Interviewer: What is the target?

Designer: A galectin from the nematode Meloidogyne, possibly just one domain of the protein. Galectins are a family of sugar-binding proteins.

Interviewer: The target sequence is: MKNCFKPFVDFRKLGFGRGFAPTKRIIIFGTPLAKPESFSINIGALGKLLVNADVLFHFSPRFDEKQVILNSWITGRGWEREERSGDFPFKVGEPFVLEFIATEDSIDVNVNNKFFVNFARYDLKYVSQMVIEGGIQVSSVILCKWKGM

The starting design, a 93-residue minibinder, is: SGYTNEQEFLYVRDLLKERIREVGESEDVAPDFDALAKLEEVNRTFAEIIAEIDPSLSAIEQVEVFQRKVDERNGDILEEVGFGVKMIQYPEN

The predicted pose of the binder on its target:
Amino acid sequence: MKNCFKPFVDFRKLGFGRGFAPTKRIIIFGTPLAKPESFSINIGALGKLLVNADVLFHFSPRFDEKQVILNSWITGRGWEREERSGDFPFKVGEPFVLEFIATEDSIDVNVNNKFFVNFARYDLKYVSQMVIEGGIQVSSVILCKWKGM
Amino acid sequence: SGYTNEQEFLYVRDLLKERIREVGESEDVAPDFDALAKLEEVNRTFAEIIAEIDPSLSAIEQVEVFQRKVDERNGDILEEVGFGVKMIQYPEN
């Protein structure tokens, strides 16, 4: 029997609405575990991510490689080309604040209030969930938006 | 260890402060002074709400209390000014 718990955010159920576009932000308070290997954050369409629903935004710090992997996974095709960060702002056991800020056609990513990377591949108008997995303890998530921005 | 709930609540208030600066510092348009006054009132009451939360409560309970006090005290004003925030607390693995 598998005991799987992973942080999950249903945009519709939480009143955040479908899509990830301006003026939306997501803030994640987390701490990498003692031997994390990696963790991932997937933002995607309705359905079962990595099975029958696209992951338009994949964010995965890889501690062994000291790189952050950015990618998308498309139903029927699988993973696309990885984009790799040159900087690695995460440290084992050190609490962090991770911020995803929606721009018109991309996501700006801040770590500890400092710009880290922009990912510009797909329009996120139809995403409806975020799933966090792997070597991370998530304490909380903040969903933020402003009307009429 | 990780961030305390109080630190996370203060982060929510910082998001509100960022919005206040954006409303007050529009480059090409005079500030919406009615919206600004409402946001400043919410900012003040957030500080009061954060101070009222019993830190001995569990993390989940503290977040539930925070959200309830915000909804009860500021819900109408937040709706009028369009500031939407939802906070989710997760259990430890």

Where do they meet?

Designer: Mostly on the target's beta strands. A binder strand pairs with the target stretch from Ser139 to Lys145, while the binder's first helix lies across target Ile27, Phe29 and Ile142. All structures and binding outcomes here are computed predictions, not measurements.

Interviewer: The first round changes the binder's Leu15 to Met, Phe83 to Trp and Gln89 to Arg. What do the originals touch?

Designer: Leu15 rests on target Cys144, Phe83 on Cys144 and Trp146, and Gln89 hydrogen-bonds to the Ser139 backbone. The ranking is essentially unchanged, so the start remains the current lead. Those contacts persist, and Met15 also reaches target Ile27 and Ile142, without evident gain.

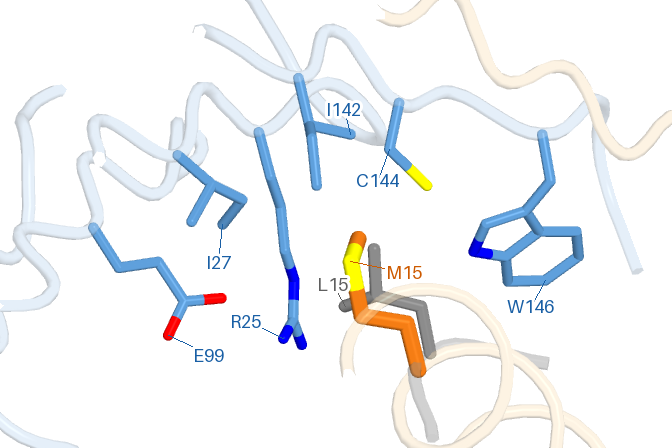
Leu15 to Met near target Ile27, Ile142 and Cys144, with old side chains gray, new ones orange and target residues blue. Here and below, any dashes link polar atoms that lie close in one sampled model; a bond that most other predictions lack is treated as absent in the text.

Interviewer: What about Gly82 to Gln, Phe83 to His and Lys86 to Arg?

Designer: Gly82 and Lys86 make backbone hydrogen bonds with target Lys147 and Leu143, flanking Phe83's packing. The calculation strongly disfavors this set. The binder shifts pose, Gln82 and His83 lose steady contact, and Arg86 only grazes target Ser139 to Val141. The strand pairing appears disrupted, though no single replacement can be blamed.

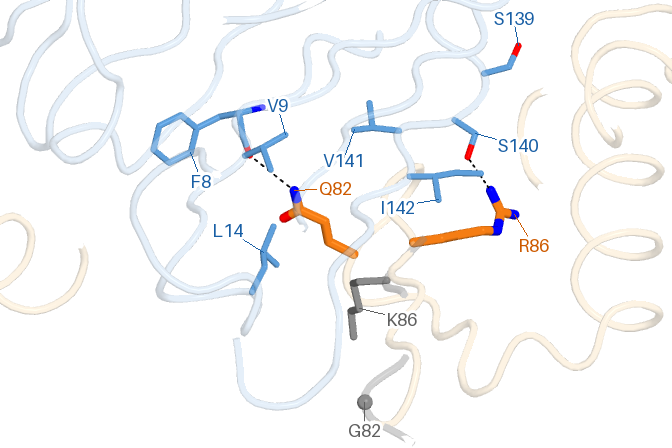
Lys86 to Arg and Gly82 to Gln, with target Ser139, Ser140 and Val141.

Interviewer: And Phe83 to Tyr, Tyr90 to Thr and Asn93 to Leu?

Designer: Tyr90 lies against target Pro7, Val138, Ser140 and Val141, and Asn93's backbone bonds to Gln137. This ranks far worse. Tyr83 keeps phenylalanine's partners, but Thr90 gives up the ring's packing and Leu93 takes its place. That rearrangement may loosen the tail, where binder Pro91 and Glu92 lose target Gln137.

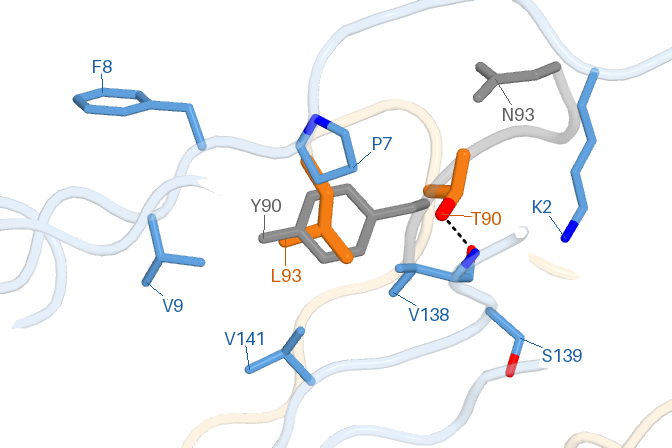
Tyr90 to Thr and Asn93 to Leu, near target Pro7, Val138 and Val141.

Interviewer: Next come Glu79 to Asp, Phe83 to Leu and Val85 to Ala.

Designer: Glu79 only brushes target Lys147, while Phe83 and Val85 both cover Cys144. The modelled interaction gets much weaker, and no reliable pose emerges. Shrinking two hydrophobic neighbours together plausibly leaves the strand poorly supported.

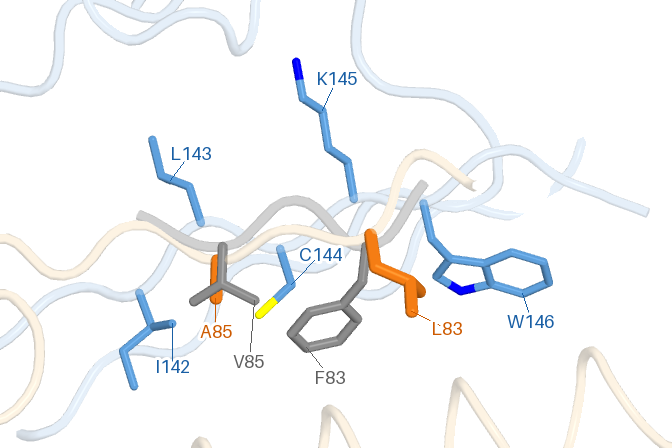
Phe83 to Leu and Val85 to Ala, near target Cys144 and Trp146.

Interviewer: What does Arg19 to Gly do?

Designer: Arg19 extends from the helix onto target Trp146 and Met149. The replacement ranks worse. Gly19 hardly reaches Trp146, so the likely cost is lost packing, perhaps compounded by glycine's tendency to destabilize helices.

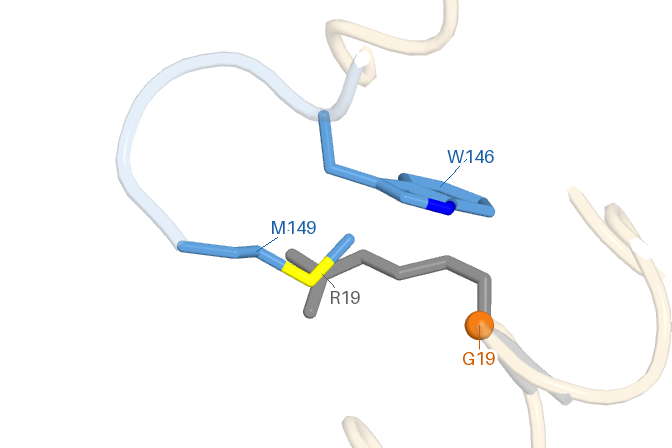
Arg19 to Gly beside target Trp146 and Met149.

Interviewer: How about Glu22 to Trp, Lys86 to Val and Met87 to Asn?

Designer: Glu22 has no steady partner, Lys86 pairs with target Leu143, and Met87 skims Ser140 to Ile142. The combination is heavily disfavored by the calculation. It yields no dependable pose, so contacts cannot tell us why.

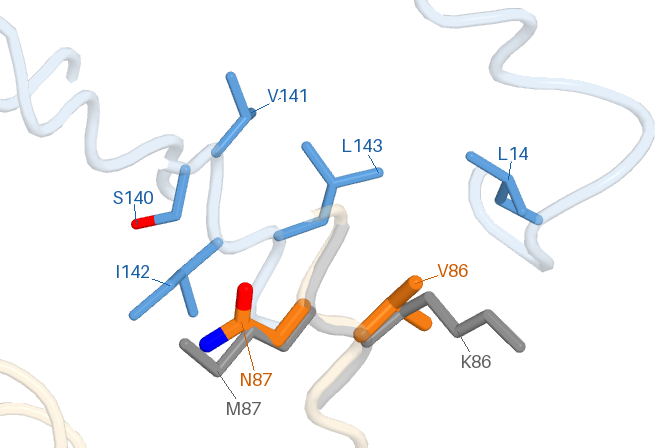
Lys86 to Val and Met87 to Asn, near target Ile142 and Leu143.

Interviewer: Then Glu8 to Asp, Glu18 to Gln and Glu92 to Lys?

Designer: Glu8 touches target Phe29 and hydrogen-bonds to Ser139 and Ser140, Glu18 forms a salt bridge with Arg25, and Glu92 leans on Gln137. The design ranks much worse. The shorter Asp8 misses Ser139, neutral Gln18 cannot form the salt bridge, and binder Tyr3 leaves target Pro95, Phe96 and Val97. Any of these losses could contribute.

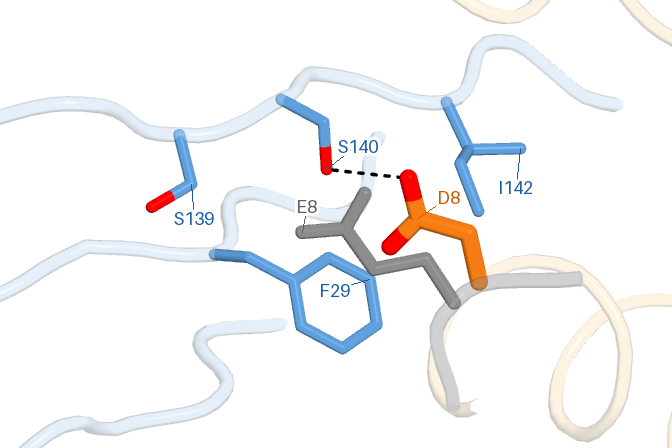
Glu8 to Asp near target Phe29, Ser139 and Ser140.

Interviewer: And Glu8 to Lys alone?

Designer: That reverses the charge beside the same phenylalanine and serines. The ranking holds about level, and the current lead stays. Lys8 keeps all three partners, suggesting that reach and hydrogen bonding matter more here than charge.

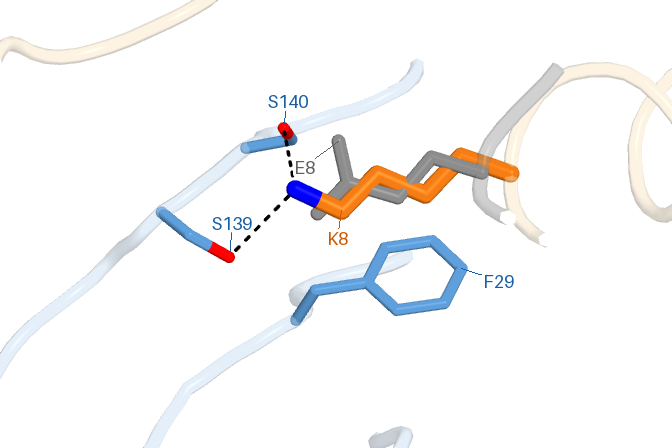
Glu8 to Lys beside target Phe29, Ser139 and Ser140.

Interviewer: What about Glu22 to Gln?

Designer: Glu22 makes no lasting contact with the target. The calculation shows no real preference, so the replacement is not kept. Gln22 finds no partner either, which probably explains the indifference.

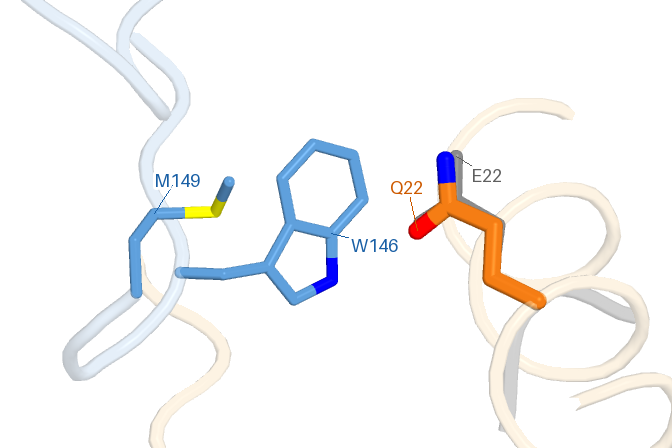
Glu22 to Gln, with target Trp146 and Met149.

Interviewer: Now Glu8 to Gln, Asp14 to Asn and Pro55 to Glu.

Designer: Of these, only Glu8 engages the target, at Phe29 and the serines. The modelled interaction stays much the same, as does the current lead. Gln8 retains Phe29 and the Ser140 bond, so the Ser139 bond seems dispensable. The other two remain out of contact.

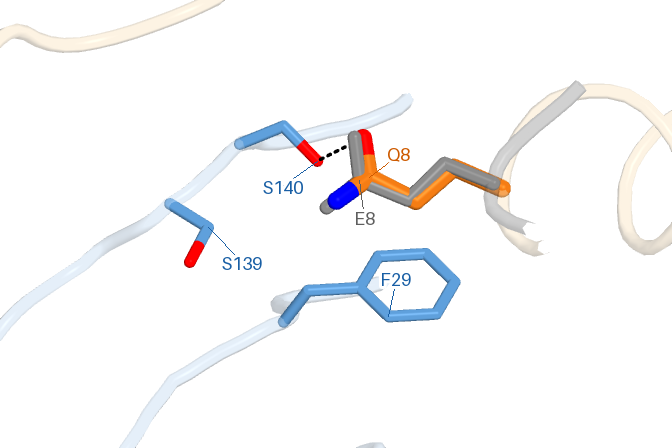
Glu8 to Gln near target Phe29, Ser139 and Ser140.

Interviewer: What happens with Phe83 to Tyr by itself?

Designer: Phe83 sits against target Cys144 and Trp146. Tyrosine is disfavored by the calculation. It keeps both partners, although farther along, binder Ile88 trades target Val141 and Leu143 for Val9. The hydroxyl may suit this nonpolar spot poorly, but the contacts offer no clear explanation.

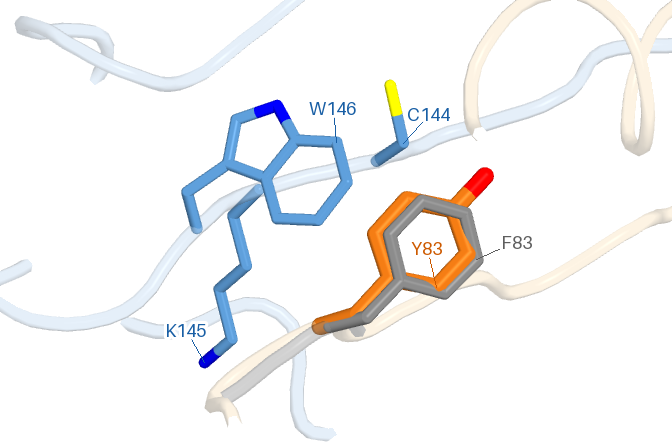
Phe83 to Tyr beside target Cys144 and Trp146.

Interviewer: And Tyr3 to Glu, Phe83 to Tyr and Tyr90 to Met together?

Designer: Tyr3 covers target Phe29, Pro95, Phe96 and Val97, and the other two rings pack as before. The modelled interaction weakens sharply. Glu3 loses that hydrophobic patch, presumably a poor home for a charge. Met90 keeps much of its packing but lacks tyrosine's hydrogen bond to the target Phe8 backbone. Tyr83 is already unfavorable alone, so the blame may be shared.

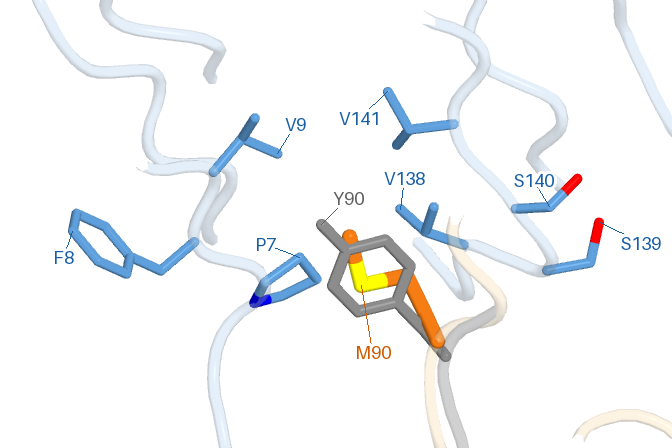
Tyr90 to Met near target Pro7, Phe8, Val138 and Val141.

Interviewer: What of Tyr11 to Met, Leu15 to Met and Gln89 to Asn?

Designer: Tyr11 lies on target Ile27, Phe29 and Val97 while hydrogen-bonding to Glu99 and Asn113. Leu15 meets Cys144, and Gln89 the Ser139 backbone. This round ranks far worse. Met11 loses Ile27 and both hydrogen bonds, Met15 adds Ile27, and Asn89 switches to Ser140. Since Met15 appears in an earlier neutral set, I suspect the missing tyrosine, though Asn89 may contribute.

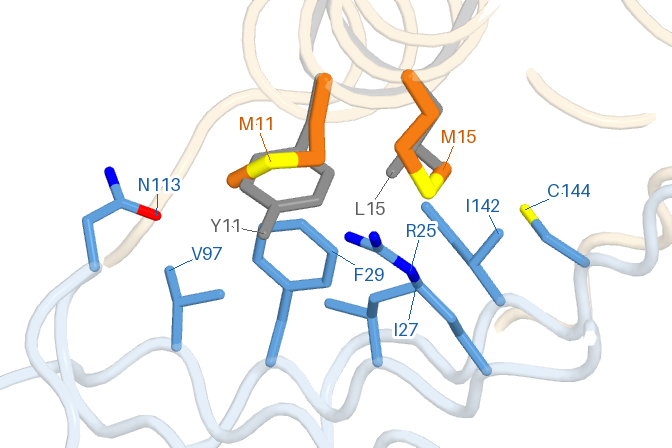
Tyr11 to Met and Leu15 to Met, near target Ile27, Phe29, Val97 and Cys144.

Interviewer: And Leu15 to His?

Designer: Leu15 provides nonpolar cover for target Cys144. With histidine, the modelled interaction gets weaker. His15 leaves Cys144 and hydrogen-bonds to target Arg25, apparently a poor exchange for hydrophobic packing.

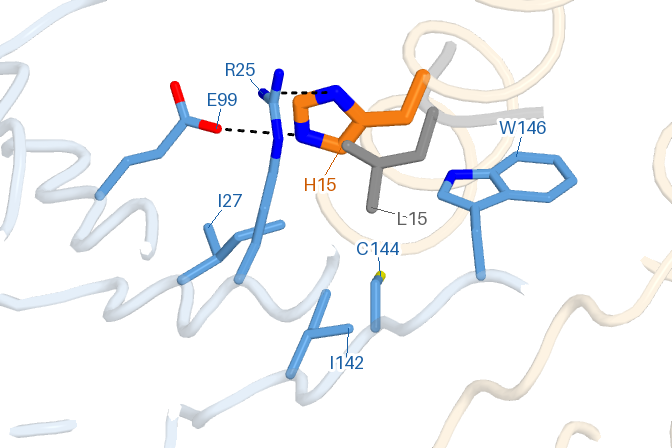
Leu15 to His, with target Arg25 and Cys144.

Interviewer: How does Tyr90 to His fare?

Designer: Tyr90 combines broad packing with hydrogen bonds to the backbones of target Phe8 and Ser139. Histidine ranks worse. It keeps only Pro7 and Val138, and the binder's tail releases target Gln137. The smaller ring probably anchors this end less well.

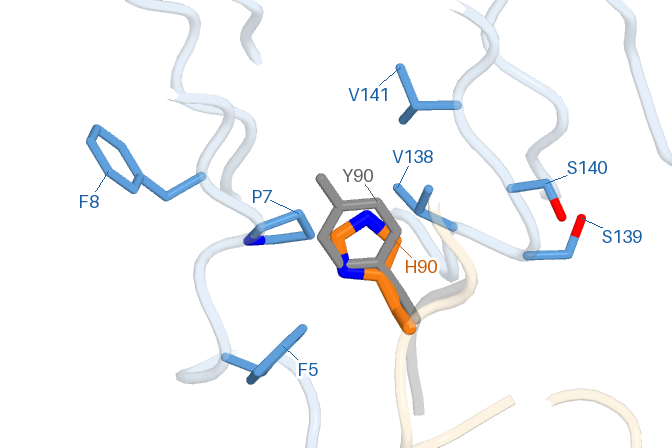
Tyr90 to His near target Pro7, Phe8 and Val138.

Interviewer: What about Glu92 to Gln?

Designer: Glu92 rests against target Gln137. The ranking barely moves, leaving the start as the current lead. Gln92 bonds to the target Val138 backbone instead, seemingly an even trade.

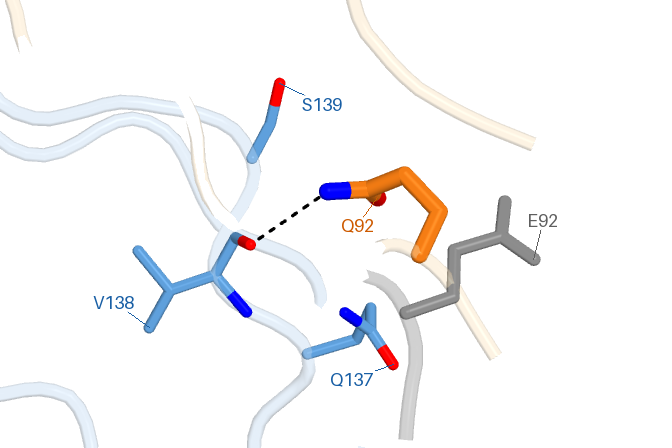
Glu92 to Gln near target Gln137 and Val138.

Interviewer: And Gly84 to Glu?

Designer: Gly84 pairs with target Lys145 through the backbone alone. The replacement is favored by the calculation and becomes the current lead. Glu84 keeps that bond, packs against Lys145 and forms a salt bridge with it, while binder Arg19 gains a bond to the target Lys147 backbone. A side chain probably helps by adding contact and steadying the strand.

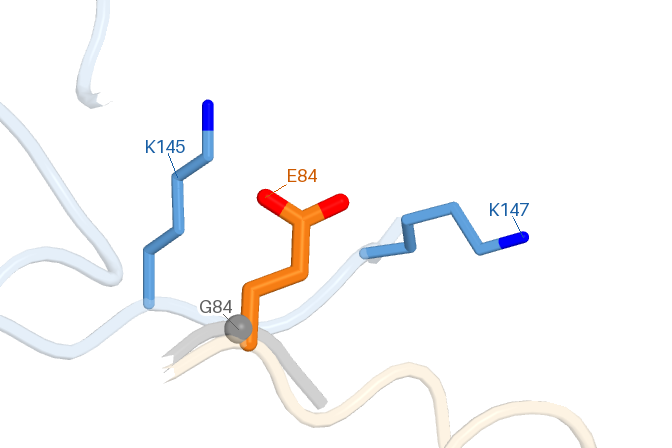
Gly84 to Glu beside target Lys145 and Lys147.

Interviewer: From there, what about Glu8 to Lys, Glu22 to Gln and Glu84 to Ile?

Designer: Glu8 has its phenylalanine and serine partners, Glu22 now just grazes target Trp146, and Glu84 holds Lys145. The modelled interaction gets stronger, and all three carry forward. Lys8 keeps its partners, and Gln22 packs against and hydrogen-bonds to Trp146. Ile84 retains the backbone bond and packs on target Phe16, Lys145 and Lys147, so the salt bridge appears unnecessary. Strand-friendly isoleucine is a plausible contributor, since the other two are individually neutral in the starting design, but it is never tested alone.

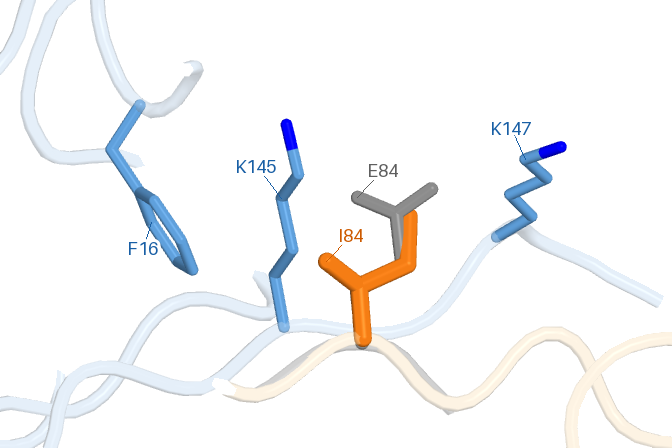
Glu84 to Ile among target Phe16, Lys145 and Lys147.

Interviewer: Which design is best overall?

Designer: That one, with Lys8, Gln22 and Ile84. It ranks far better than the start, and its predicted interface is confident. Its sequence is: SGYTNEQKFLYVRDLLKERIRQVGESEDVAPDFDALAKLEEVNRTFAEIIAEIDPSLSAIEQVEVFQRKVDERNGDILEEVGFIVKMIQYPEN

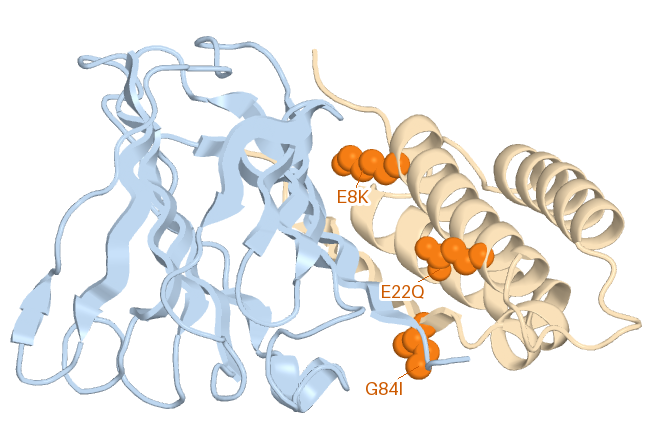
The final complex, with the target pale blue, the binder pale orange and side chains differing from the start as orange spheres.

Interviewer: So what does this target want from a binder?

Designer: The predictions favor a strand paired along target Ser139 to Lys147, with hydrophobic side chains beside it. On the binder, that means Phe83 and Val85 over target Cys144, Ile88 by Val141, and Tyr90 anchoring the end. Position 84 prefers a side chain that packs against target Lys145, with isoleucine in the best design.

Around the helix, they favor keeping binder Tyr3 and Tyr11 on the target's Phe29 patch, a nonpolar residue at 15, Glu18 facing target Arg25, and a long side chain at 19 against target Trp146. Binder position 8 accepts long polar residues of either charge.

They disfavor glycine at 19, histidine at 15 or 90, and tyrosine at 83. Replacing Tyr3 or Tyr11, removing the Glu18 salt bridge and shrinking the strand's hydrophobic residues also look risky, though that evidence comes only from combined replacements.